# Designing a Minibinder Against RimM: Predict Each Result

The target is ribosome maturation factor RimM from Borreliella afzelii: MFIKGVILSSYGVNGYARIKSISNNFCDFINLKNNKVLLKKSNGFAIEVKVIDVNIKSNSLFLKFEGIDAPESVKPLIGFELWVDDSLASSLKEGEYYLGKLIGYTIVNDNRKLGEVVAFFEYLNNVFLEVKVGIKFFFIPFLSIYIGNIDAREKTIELKVLDLLR

The starting binder, a 77-residue minibinder, is: MRRRRRSRRDRPYSVVSLDGDFLDYDLTKREAEEVAKDYLRERGFTDFYFDEVRPGVEFVNDDVVIMRTREARRRRR

The predicted pose of the binder on its target:
């Protein structure tokens, strides 16, 4: 078991918790989805909980735990340490790690900067990027019809269909 | 066109299929629902199940996705 994070606050109305990452890496948390972790208080025993969602934004990390469904259930857990089994260290699949790295990438078309990836989510094996363009937020399905070249050195993603940003 | 009679904020919806078809944009919610239903009717569906999986993202029969563009609150452009 090793410490991976700390619960900082309640977020939203559905029982999400904002997490401090000990490593300052948010992408390492993606492989916790559908796995059990321990929430430990400094003075005693841990509560074993299942992580059911990992939501990564450009400067924030949120986890949802099975059975913790409201802010009043998260608030008593503020300050608890998030501990994971050693078997979960660096077990992130390449695809999942890759998606987490895309947060903060610049959306480009024809060498023009259009916006920034601020989040992603997956539902029924379909990935969506959330992109901020000025004051607007758009969803882009992560499909090759819409997504072109991804440049890890320049941290850019080519968008092939501009109508998605209407 | 109908979008000319409404504010831009009333037409923030786009519709795609998970097969990769971009169906339409600049829609009201009602228009987006009809676009999704029409697409599914052509494929033999007669019942429609709407599941809002997160704010602004709604799946229809797990095959079509209605997406809402949102804006940050006022104060800036």
């Amino acid at each position: 078991m090793f410490i991976k994070g700390v619960i900082l606050s309640s977020y939203g109305v559905n029982g999400y918790a904002r997490i401090k990452s000990i490593s300052n890496n948010f992408c390492d948390f993606i492989n916790l989805k559908n796995n059990k972790v321990l929430l430990k208080k400094s003075n005693g025993f841990a509560i074993e909980v299942k992580v059911i969602d990992v939501n990564i934004k450009s400067n924030s990390l949120f986890l949802k735990f099975e059975g913790i469904d409201a802010p009043e259930s998260v608030k008593p857990l503020i300050g608890f340490e998030l501990w994971v089994d050693d078997s979960l260290a660096s077990s992130l699949k390449e695809g999942e790690y890759y998606l987490g790295k895309l947060i903060g990438y610049t959306i480009v078309n024809d060498n023009r900067k259009l916006g920034e990836v601020v989040a992603f989510f997956e539902y029924l094996n379909n990935v969506f990027l959330e992109v901020k363009v000025g004051i607007k937020f758009f969803f882009i399905p992560f499909l090759s019809i819409y997504i072109g070249n991804i440049d890890a050195r320049e941290k850019t993603i080519e968008l092939k269909v501009l109508d998605l940003l209407r | 066109m109908r979008r000319r009679r409404r504010s831009r904020r009333d037409r923030p919806y786009s519709v795609v299929s998970l097969d990769g078809d971009f169906l339409d944009y600049d829609l009201t919610k009602r228009e987006a629902e009809e676009v999704a239903k029409d697409y599914l009717r052509e494929r033999g569906f007669t019942d429609f199940y709407f599941d809002e999986v997160r704010p602004g993202v709604e799946f229809v029969n797990d095959d079509v996705v209605i997406m809402r563009t949102r804006e940050a609150r006022r104060r800036r452009r």

Every structure and every outcome below comes from computation, not from a laboratory measurement.

## 1. Y25F/T69D

What happens when the starting design, the first incumbent, takes Y25F/T69D? Both residues sit in binder loops. Tyr25 packs against the target's Asp163 and Arg166, and Thr69 against its Lys136 and Phe138.

The mutant ranks worse, so the starting design remains the incumbent. Phe25 keeps both of its contacts, while Asp69 keeps Phe138 but loses Lys136. A charged side chain probably sits poorly against an aromatic ring, though this mutant doesn't separate the two mutations.

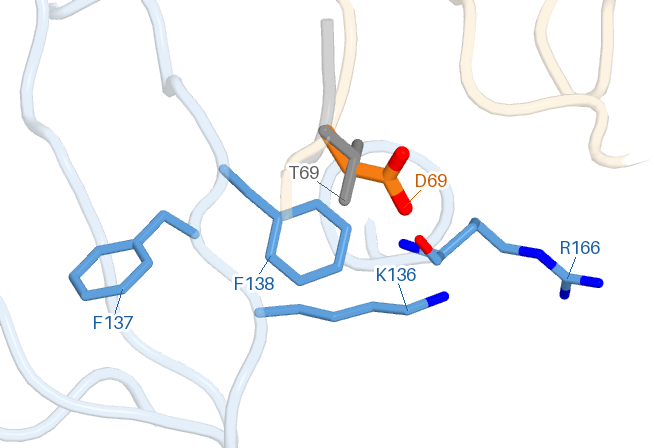
T69D in close-up, with the old side chain gray, the new one orange and the target's Lys136, Phe137, Phe138 and Arg166 blue. These views use one predicted model apiece and draw its polar contacts as dashes; the text counts only contacts that most of the models share.

## 2. D26K/R54T/V65Y/T69D

Can the starting design absorb D26K/R54T/V65Y/T69D? Asp26, in a loop, forms a salt bridge with the target's Arg166. On the strands, Arg54 packs against target Phe121 and Val65 against target Phe128. Thr69 touches Lys136 and Phe138, as before.

This mutant is predicted to bind more weakly, and the incumbent stands. The model finds no dependable placement for it, so its new contacts can't be read. One likely cost is Lys26, which swaps an attraction to Arg166 for a repulsion.

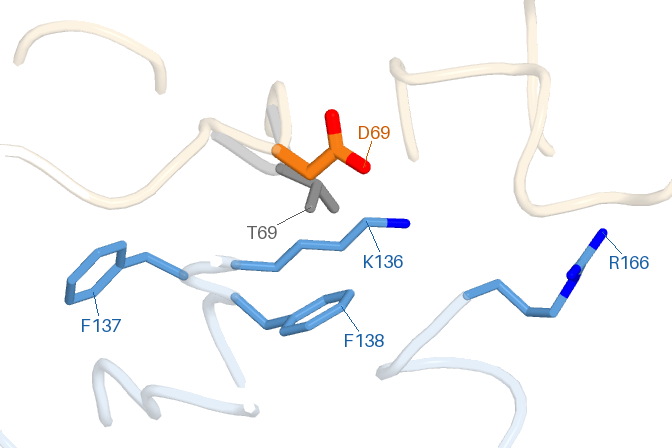
T69D laid onto the earlier design's pose, with the target's Lys136, Phe137, Phe138 and Arg166.

## 3. T69S/A72E

Does T69S/A72E help or hurt the starting design? Thr69 packs against the target's Lys136 and Phe138. Ala72, in the same loop, packs on target Ile135 and shares a backbone-to-backbone hydrogen bond with it.

Predicted affinity is higher, and this mutant becomes the incumbent. Ser69 keeps only Phe138. Glu72 keeps the backbone bond and Ile135, and adds Phe137 and a salt bridge with Lys132. Opposite charges meeting at Lys132 are a plausible source of the gain, but T69S may contribute too.

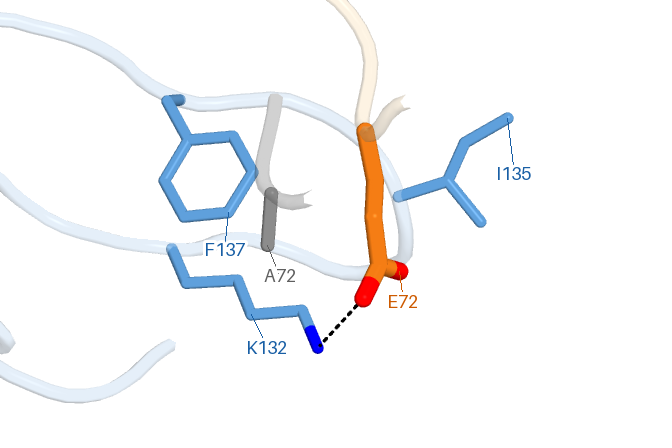
A72E in close-up, with the target's Lys132, Ile135 and Phe137.

## 4. L18Y/Y25R/V65A/R74K

What should L18Y/Y25R/V65A/R74K do to the new incumbent? Leu18 (loop) packs on the target's Asn126, and Val65 (strand) on its Phe128. Tyr25 packs on Asp163 and Arg166 and hydrogen-bonds to Arg166. Arg74, in a loop, makes only slight contact with Ile135.

The mutant ranks far worse and is set aside. Tyr18 and Ala65 keep their partners, but Lys74 has no steady one, and the binder's Phe22 loses target Val161. Arg25 loses Asp163 and now sits near Arg166, where two positive charges probably repel.

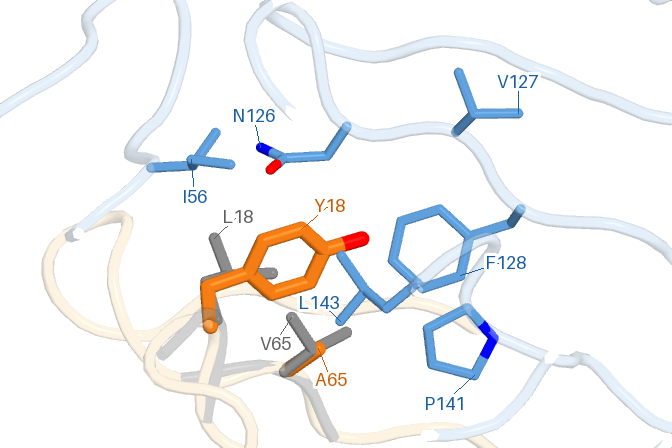
L18Y and V65A, with the old binder laid onto the new pose, near the target's Asn126, Phe128 and Leu143.

## 5. V16Y/F59A

How does the incumbent respond to V16Y/F59A? Val16, on the first strand, lightly touches the target's Pro141, Tyr146 and Leu164. Phe59, on the third, packs against target Tyr123 and Phe128.

The pair is predicted to weaken binding by a wide margin, so the incumbent stays. Tyr16 actually gains: it packs on Pro141 and Leu164 and hydrogen-bonds to the backbone of Phe139. Leu18 also picks up Tyr123, Leu124 and Phe128. Ala59, however, keeps only Tyr123, and Asp51 loses its hydrogen bond there. The missing aromatic bulk at 59 probably outweighs the gains.

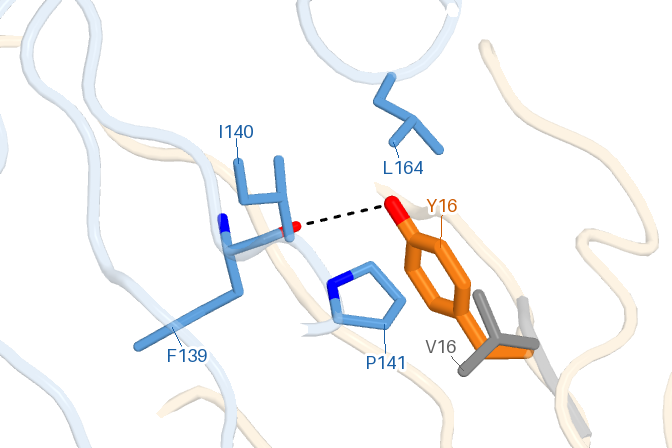
V16Y, with the old binder laid onto the new pose, near the target's Phe139, Pro141 and Leu164.

## 6. F59E/R70L

What if the incumbent takes F59E/R70L? Phe59 packs on the target's Tyr123 and Phe128. Arg70, in a loop, forms a salt bridge with target Glu130, packs on Phe137 and shares a backbone-to-backbone hydrogen bond with it.

Predicted affinity is far lower, and the incumbent is unchanged. No trustworthy pose emerges, so the new contacts stay unknown. Both swaps look costly on simple grounds: Glu59 brings charge to an aromatic patch, and Leu70 can't pair with Glu130.

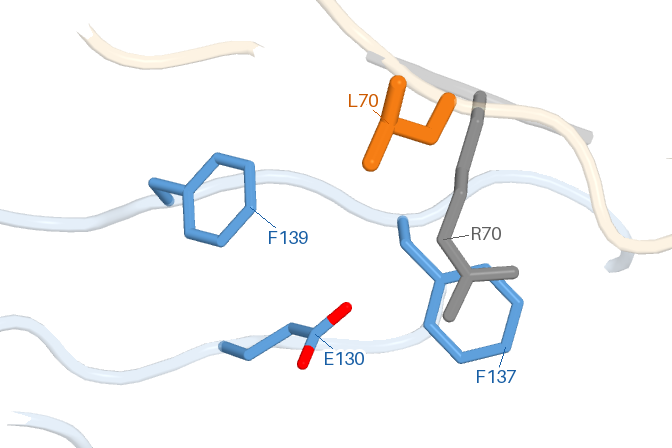
R70L in close-up, with the target's Glu130, Phe137 and Phe139.

## 7. S7R/Y25F

Is S7R/Y25F noticeable to the target? Ser7, in a loop near the start of the chain, has no steady target contact. Tyr25 packs on the target's Asp163 and Arg166 and hydrogen-bonds to Arg166.

The mutant ranks about level with the incumbent, which is kept. Arg7 still finds no partner. Phe25 packs on the same two residues but, lacking the hydroxyl, gives up the hydrogen bond. The aromatic ring therefore seems to matter more here than the polar group.

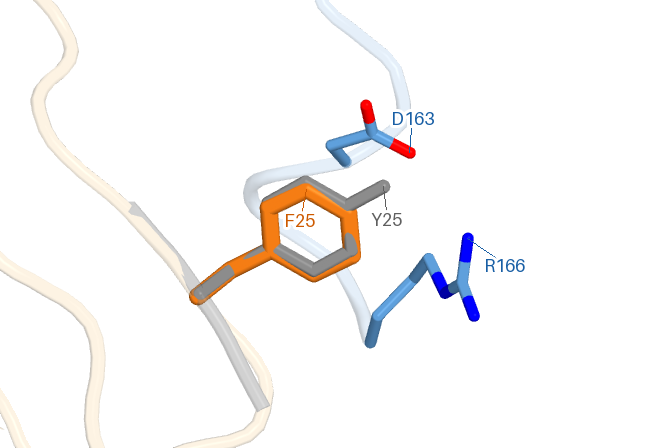
Y25F, with the old binder laid onto the new pose, near the target's Asp163 and Arg166.

## 8. F22L/R54H

Would F22L/R54H improve the incumbent? Phe22, in a loop, packs on the target's Val161, Asp163 and Leu164. Arg54, on the second strand, packs on target Phe121 and Phe139.

Binding is predicted to be boosted, and the mutant becomes the incumbent. Leu22 drops Leu164 but keeps Val161 and Asp163, and its backbone hydrogen-bonds to Tyr146, as does that of neighboring Asp21. His54 keeps both phenylalanines. Histidine, aromatic and less strongly charged than arginine, may suit them better, though the two mutations aren't separated.

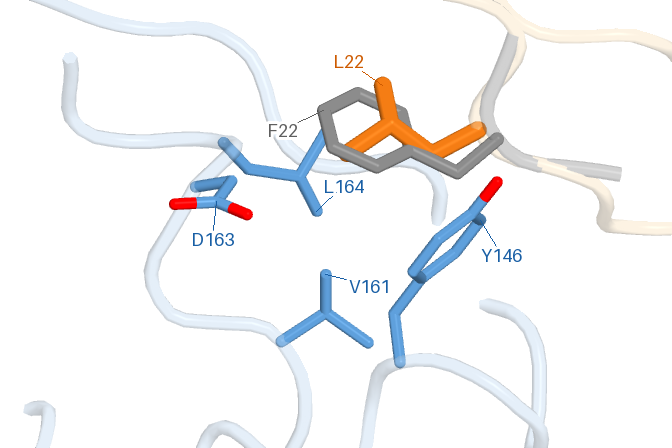
F22L, with the old binder laid onto the new pose, near the target's Tyr146, Val161, Asp163 and Leu164.

## 9. L27A/E71D

What does L27A/E71D change? Both are loop positions. Leu27 has no steady target contact, while Glu71 packs on the target's Lys136.

Predicted binding is essentially unchanged, and the incumbent is kept. Ala27 touches nothing steadily. Asp71 still packs on Lys136 and now forms a salt bridge with it, and Val16 gains Pro141. Against that, Leu22 loses Asp163 and Asp51 loses its hydrogen bond to Tyr123. Gains and losses may simply cancel.

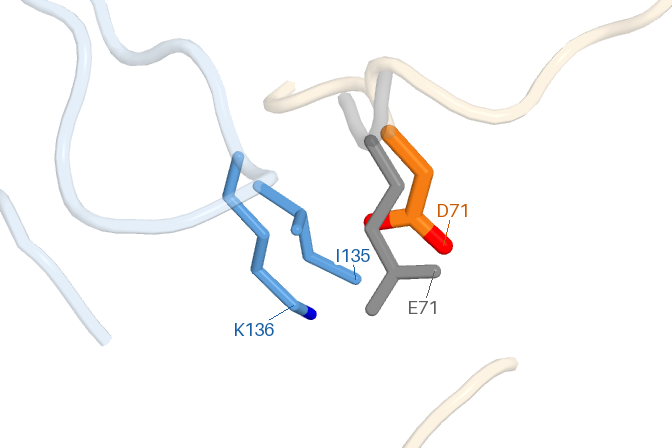
E71D, with the old binder laid onto the new pose, near the target's Ile135 and Lys136.

## 10. D51Y/G56N/F59M/E72F

How does D51Y/G56N/F59M/E72F fare? Asp51 (strand) hydrogen-bonds to the target's Tyr123, and Gly56 (loop) grazes Phe139. Phe59 packs on Tyr123, Asn126 and Phe128. Glu72 packs on Phe137 and holds the backbone bond to Ile135.

This mutant is predicted to bind much more weakly, so the incumbent stays. Tyr51 has only slight contact with Tyr123, and Asn56 still grazes Phe139. Met59 keeps Tyr123 alone, and Phe72 keeps the backbone bond but not Phe137. Asp21 also loses Tyr146. Losing the ring at 59 is a likely cost, but four mutations share the result.

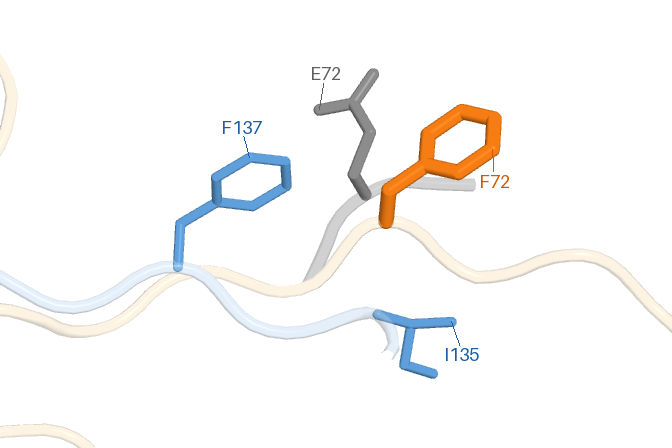
E72F, with the old binder laid onto the new pose, near the target's Ile135 and Phe137.

## 11. S17T/Y25F/D51K/D63K

Where does S17T/Y25F/D51K/D63K leave the incumbent? Ser17 and Asp63 sit on strands without steady target contact. Tyr25 packs on the target's Asp163 and Arg166, and Asp51 hydrogen-bonds to Tyr123.

The mutant ranks better and is the new incumbent. Thr17 and Lys63 still touch nothing steadily, Phe25 keeps both partners, and Lys51 keeps the hydrogen bond despite its reversed charge. Leu22 gains Leu164, and Asp62 gains Leu124 and a hydrogen bond to Tyr123, while Asp21 loses Tyr146. The contacts don't show which mutation deserves credit.

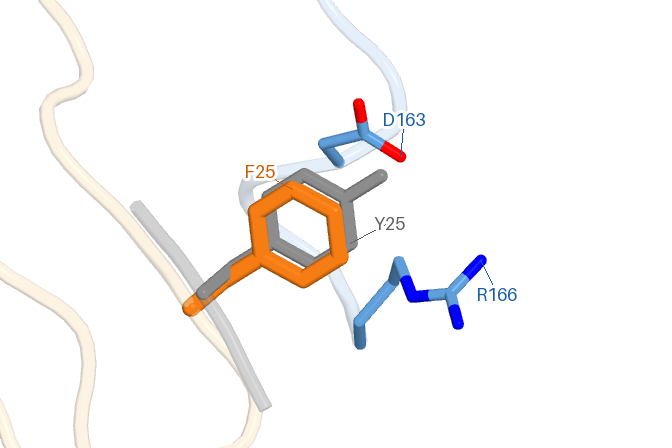
Y25F in close-up, with the target's Asp163 and Arg166.

## 12. V53F/H54L/V57M/V65R

Can the strands carry larger or different side chains, as in V53F/H54L/V57M/V65R? Val53 packs on the target's Tyr123, His54 and Val57 on its Phe121 and Phe139, and Val65 on its Phe128.

Predicted affinity falls far below the incumbent's, which stands. Phe53, Leu54 and Met57 all gain Phe128, though Met57 gives up Phe121. Arg65 leaves Phe128 for Pro141, and Phe59 loses Phe128 as well. Leu22 loses Leu164 and its backbone bond to Tyr146. Extra bulk and a new charge probably disturb the packing around Phe128.

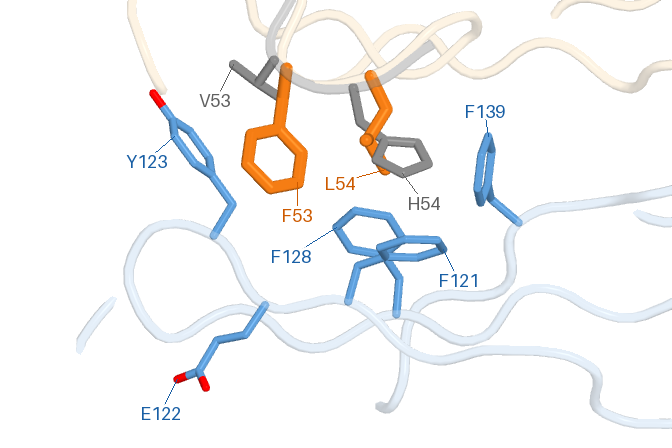
V53F and H54L, with the old binder laid onto the new pose, near the target's Phe121, Tyr123, Phe128 and Phe139.

## 13. D19E/P55V/V57I/D62E

What comes of the gentler set D19E/P55V/V57I/D62E? In loops, Asp19 grazes the target's Leu143 and Pro55 its Phe139, while Asp62 packs on Leu124 and hydrogen-bonds to Tyr123. Val57 packs on Phe121 and Phe139.

The mutant ranks about the same, and the incumbent is retained. Ile57 keeps its partners and adds Phe128. Glu19 and Val55 still make only light contact, as does Glu62, now without its hydrogen bond. Leu18 and Leu22 also lose contacts. Isoleucine is nonpolar like valine, which may help explain why position 57 tolerates it.

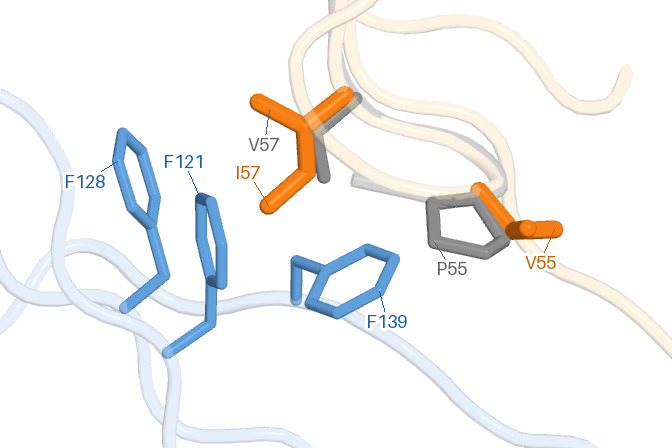
V57I and P55V in close-up, with the target's Phe121, Phe128 and Phe139.

## 14. S7R/R73E

Does S7R/R73E matter? Ser7 and Arg73 are both loop residues with no steady target contact.

Predicted binding barely moves, and the incumbent remains. Neither Arg7 nor Glu73 gains a steady contact. Both side chains are probably too remote for their charge to count for much.

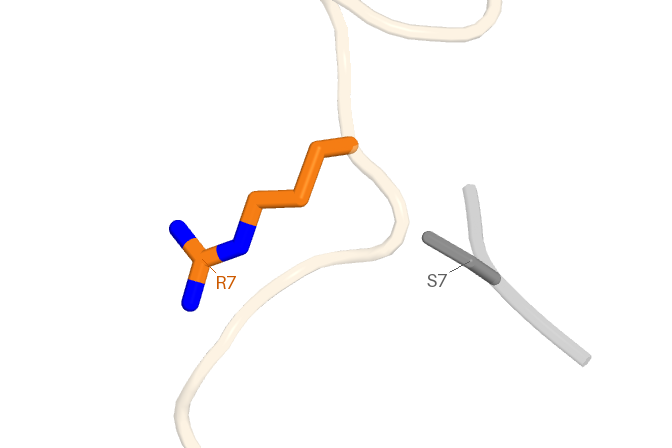
S7R, with the old binder laid onto the new pose and no target residue close enough to be drawn.

## 15. H54E/E72A

What follows from H54E/E72A? His54 packs on the target's Phe121 and Phe139. Glu72 forms a salt bridge with Lys132, packs on Ile135 and Phe137, and holds the backbone bond to Ile135.

The mutant is predicted to diminish binding, and the incumbent stays. Glu54 keeps both phenylalanines. Ala72 keeps the backbone bond and Phe137 but loses the salt bridge. Elsewhere, Leu18 loses Asn126 and Leu22 its bond to Tyr146. Leaving Lys132 without its charged partner is a likely cost, though Glu54 may add to it.

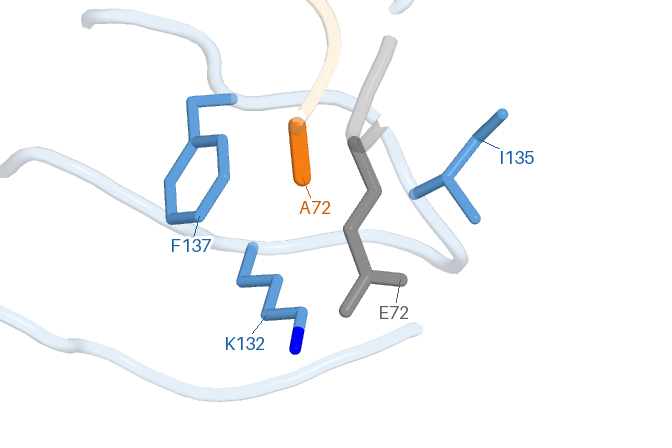
E72A in close-up, with the target's Lys132, Ile135 and Phe137.

## 16. V16K/F25H/H54V/E72D

How does V16K/F25H/H54V/E72D rank? Val16 grazes the target's Pro141, Tyr146 and Leu164, and Phe25 packs on Asp163 and Arg166. His54 packs on Phe121 and Phe139, and Glu72 holds Lys132, Ile135 and Phe137 as before.

It ranks far worse, leaving the incumbent in place. The model can't place this mutant reliably, so no new contacts can be described. Lys16, a charge brought near nonpolar Pro141 and Leu164, is one plausible problem among four mutations.

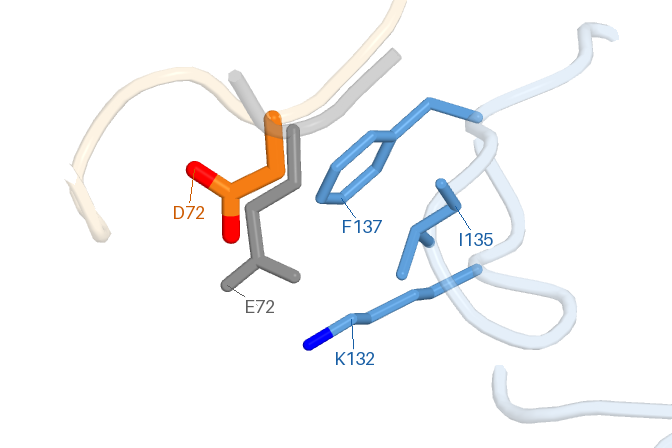
E72D laid onto the earlier design's pose, with the target's Lys132, Ile135 and Phe137.

## 17. L22Y/V65I

What does L22Y/V65I do? Leu22 packs on the target's Asp163 and Leu164, and its backbone hydrogen-bonds to Tyr146. Val65 packs on Phe128.

Predicted affinity is lower, so the incumbent holds. Ile65 keeps Phe128, but Tyr22 keeps only Asp163. Leu18 loses Asn126 while its backbone gains a hydrogen bond to target Ser58. Phe25 loses Asp163, and Lys51 loses Tyr123. The larger, more polar Tyr22 is the likelier culprit, though Ile65 isn't cleared.

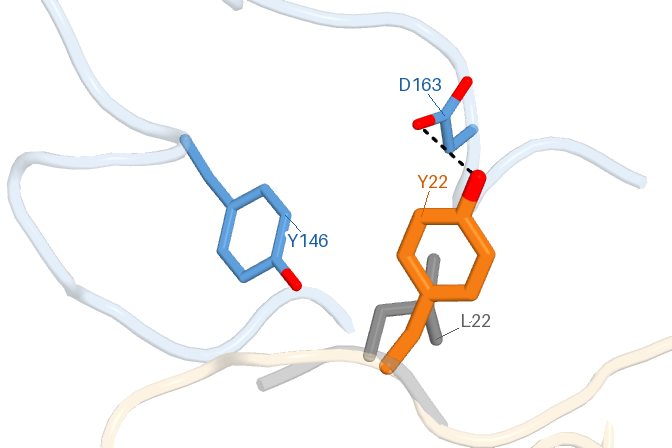
L22Y, with the old binder laid onto the new pose, near the target's Tyr146 and Asp163.

## 18. L18A/F25Y/V53Y/E72M

Can the incumbent accept L18A/F25Y/V53Y/E72M? Leu18 packs on the target's Asn126, Phe25 on Asp163 and Arg166, and Val53 on Tyr123. Glu72 holds Lys132, Ile135 and Phe137.

The mutant is predicted to weaken binding greatly, and the incumbent survives. Tyr25 and Tyr53 keep their partners, and Met72 still packs on all three of its own, but without the salt bridge. Ala18 makes only light contact. Leu22 loses Tyr146 and Leu164, and Lys51 loses Tyr123. Uncharged methionine can't pair with Lys132, a probable part of the cost.

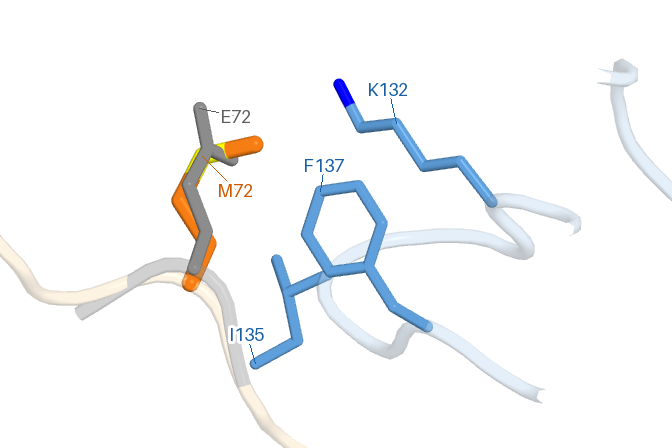
E72M, with the old binder laid onto the new pose, near the target's Lys132, Ile135 and Phe137.

## The final design

The best design is the S17T/Y25F/D51K/D63K mutant, which also carries T69S/A72E and F22L/R54H. It ranks far better than the starting design, and its modelled interface is confident: MRRRRRSRRDRPYSVVTLDGDLLDFDLTKREAEEVAKDYLRERGFTDFYFKEVHPGVEFVNDKVVIMRSREERRRRR

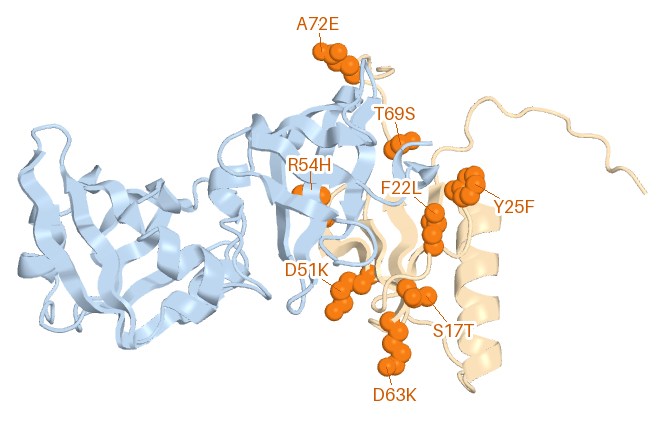
The whole final complex, with the target pale blue, the binder pale orange and the side chains that differ from the start shown as orange spheres.

## What this target wants from a binder

The predictions favor a nonpolar strand surface against the target's Phe121, Tyr123, Phe128 and Phe139. Position 59 wants phenylalanine: alanine, glutamate and methionine all appear in much weaker mutants. Position 65 favors valine, and 53 does too, since its aromatic replacements appear only in poor company. Position 57 accepts valine or isoleucine. Histidine is the best choice seen at 54, although its rivals were never tested alone.

Around that surface, charges should match. Glu72 suits Lys132, Arg70 suits Glu130, an acid at 71 suits Lys136, and Asp26 suits Arg166. Position 25 wants an aromatic ring, either tyrosine or phenylalanine, and positive charge near Arg166 is best avoided. Leucine looks best at 22, and also at 18, where the evidence is thinner. Position 69 favors a small, uncharged serine over aspartate. At 51, lysine or aspartate can hold the hydrogen bond to Tyr123, whereas tyrosine does not.

Positions 7 and 73 lie away from the target, and changing them is predicted to matter little. Because most mutations were made in groups, these are leanings, not isolated effects.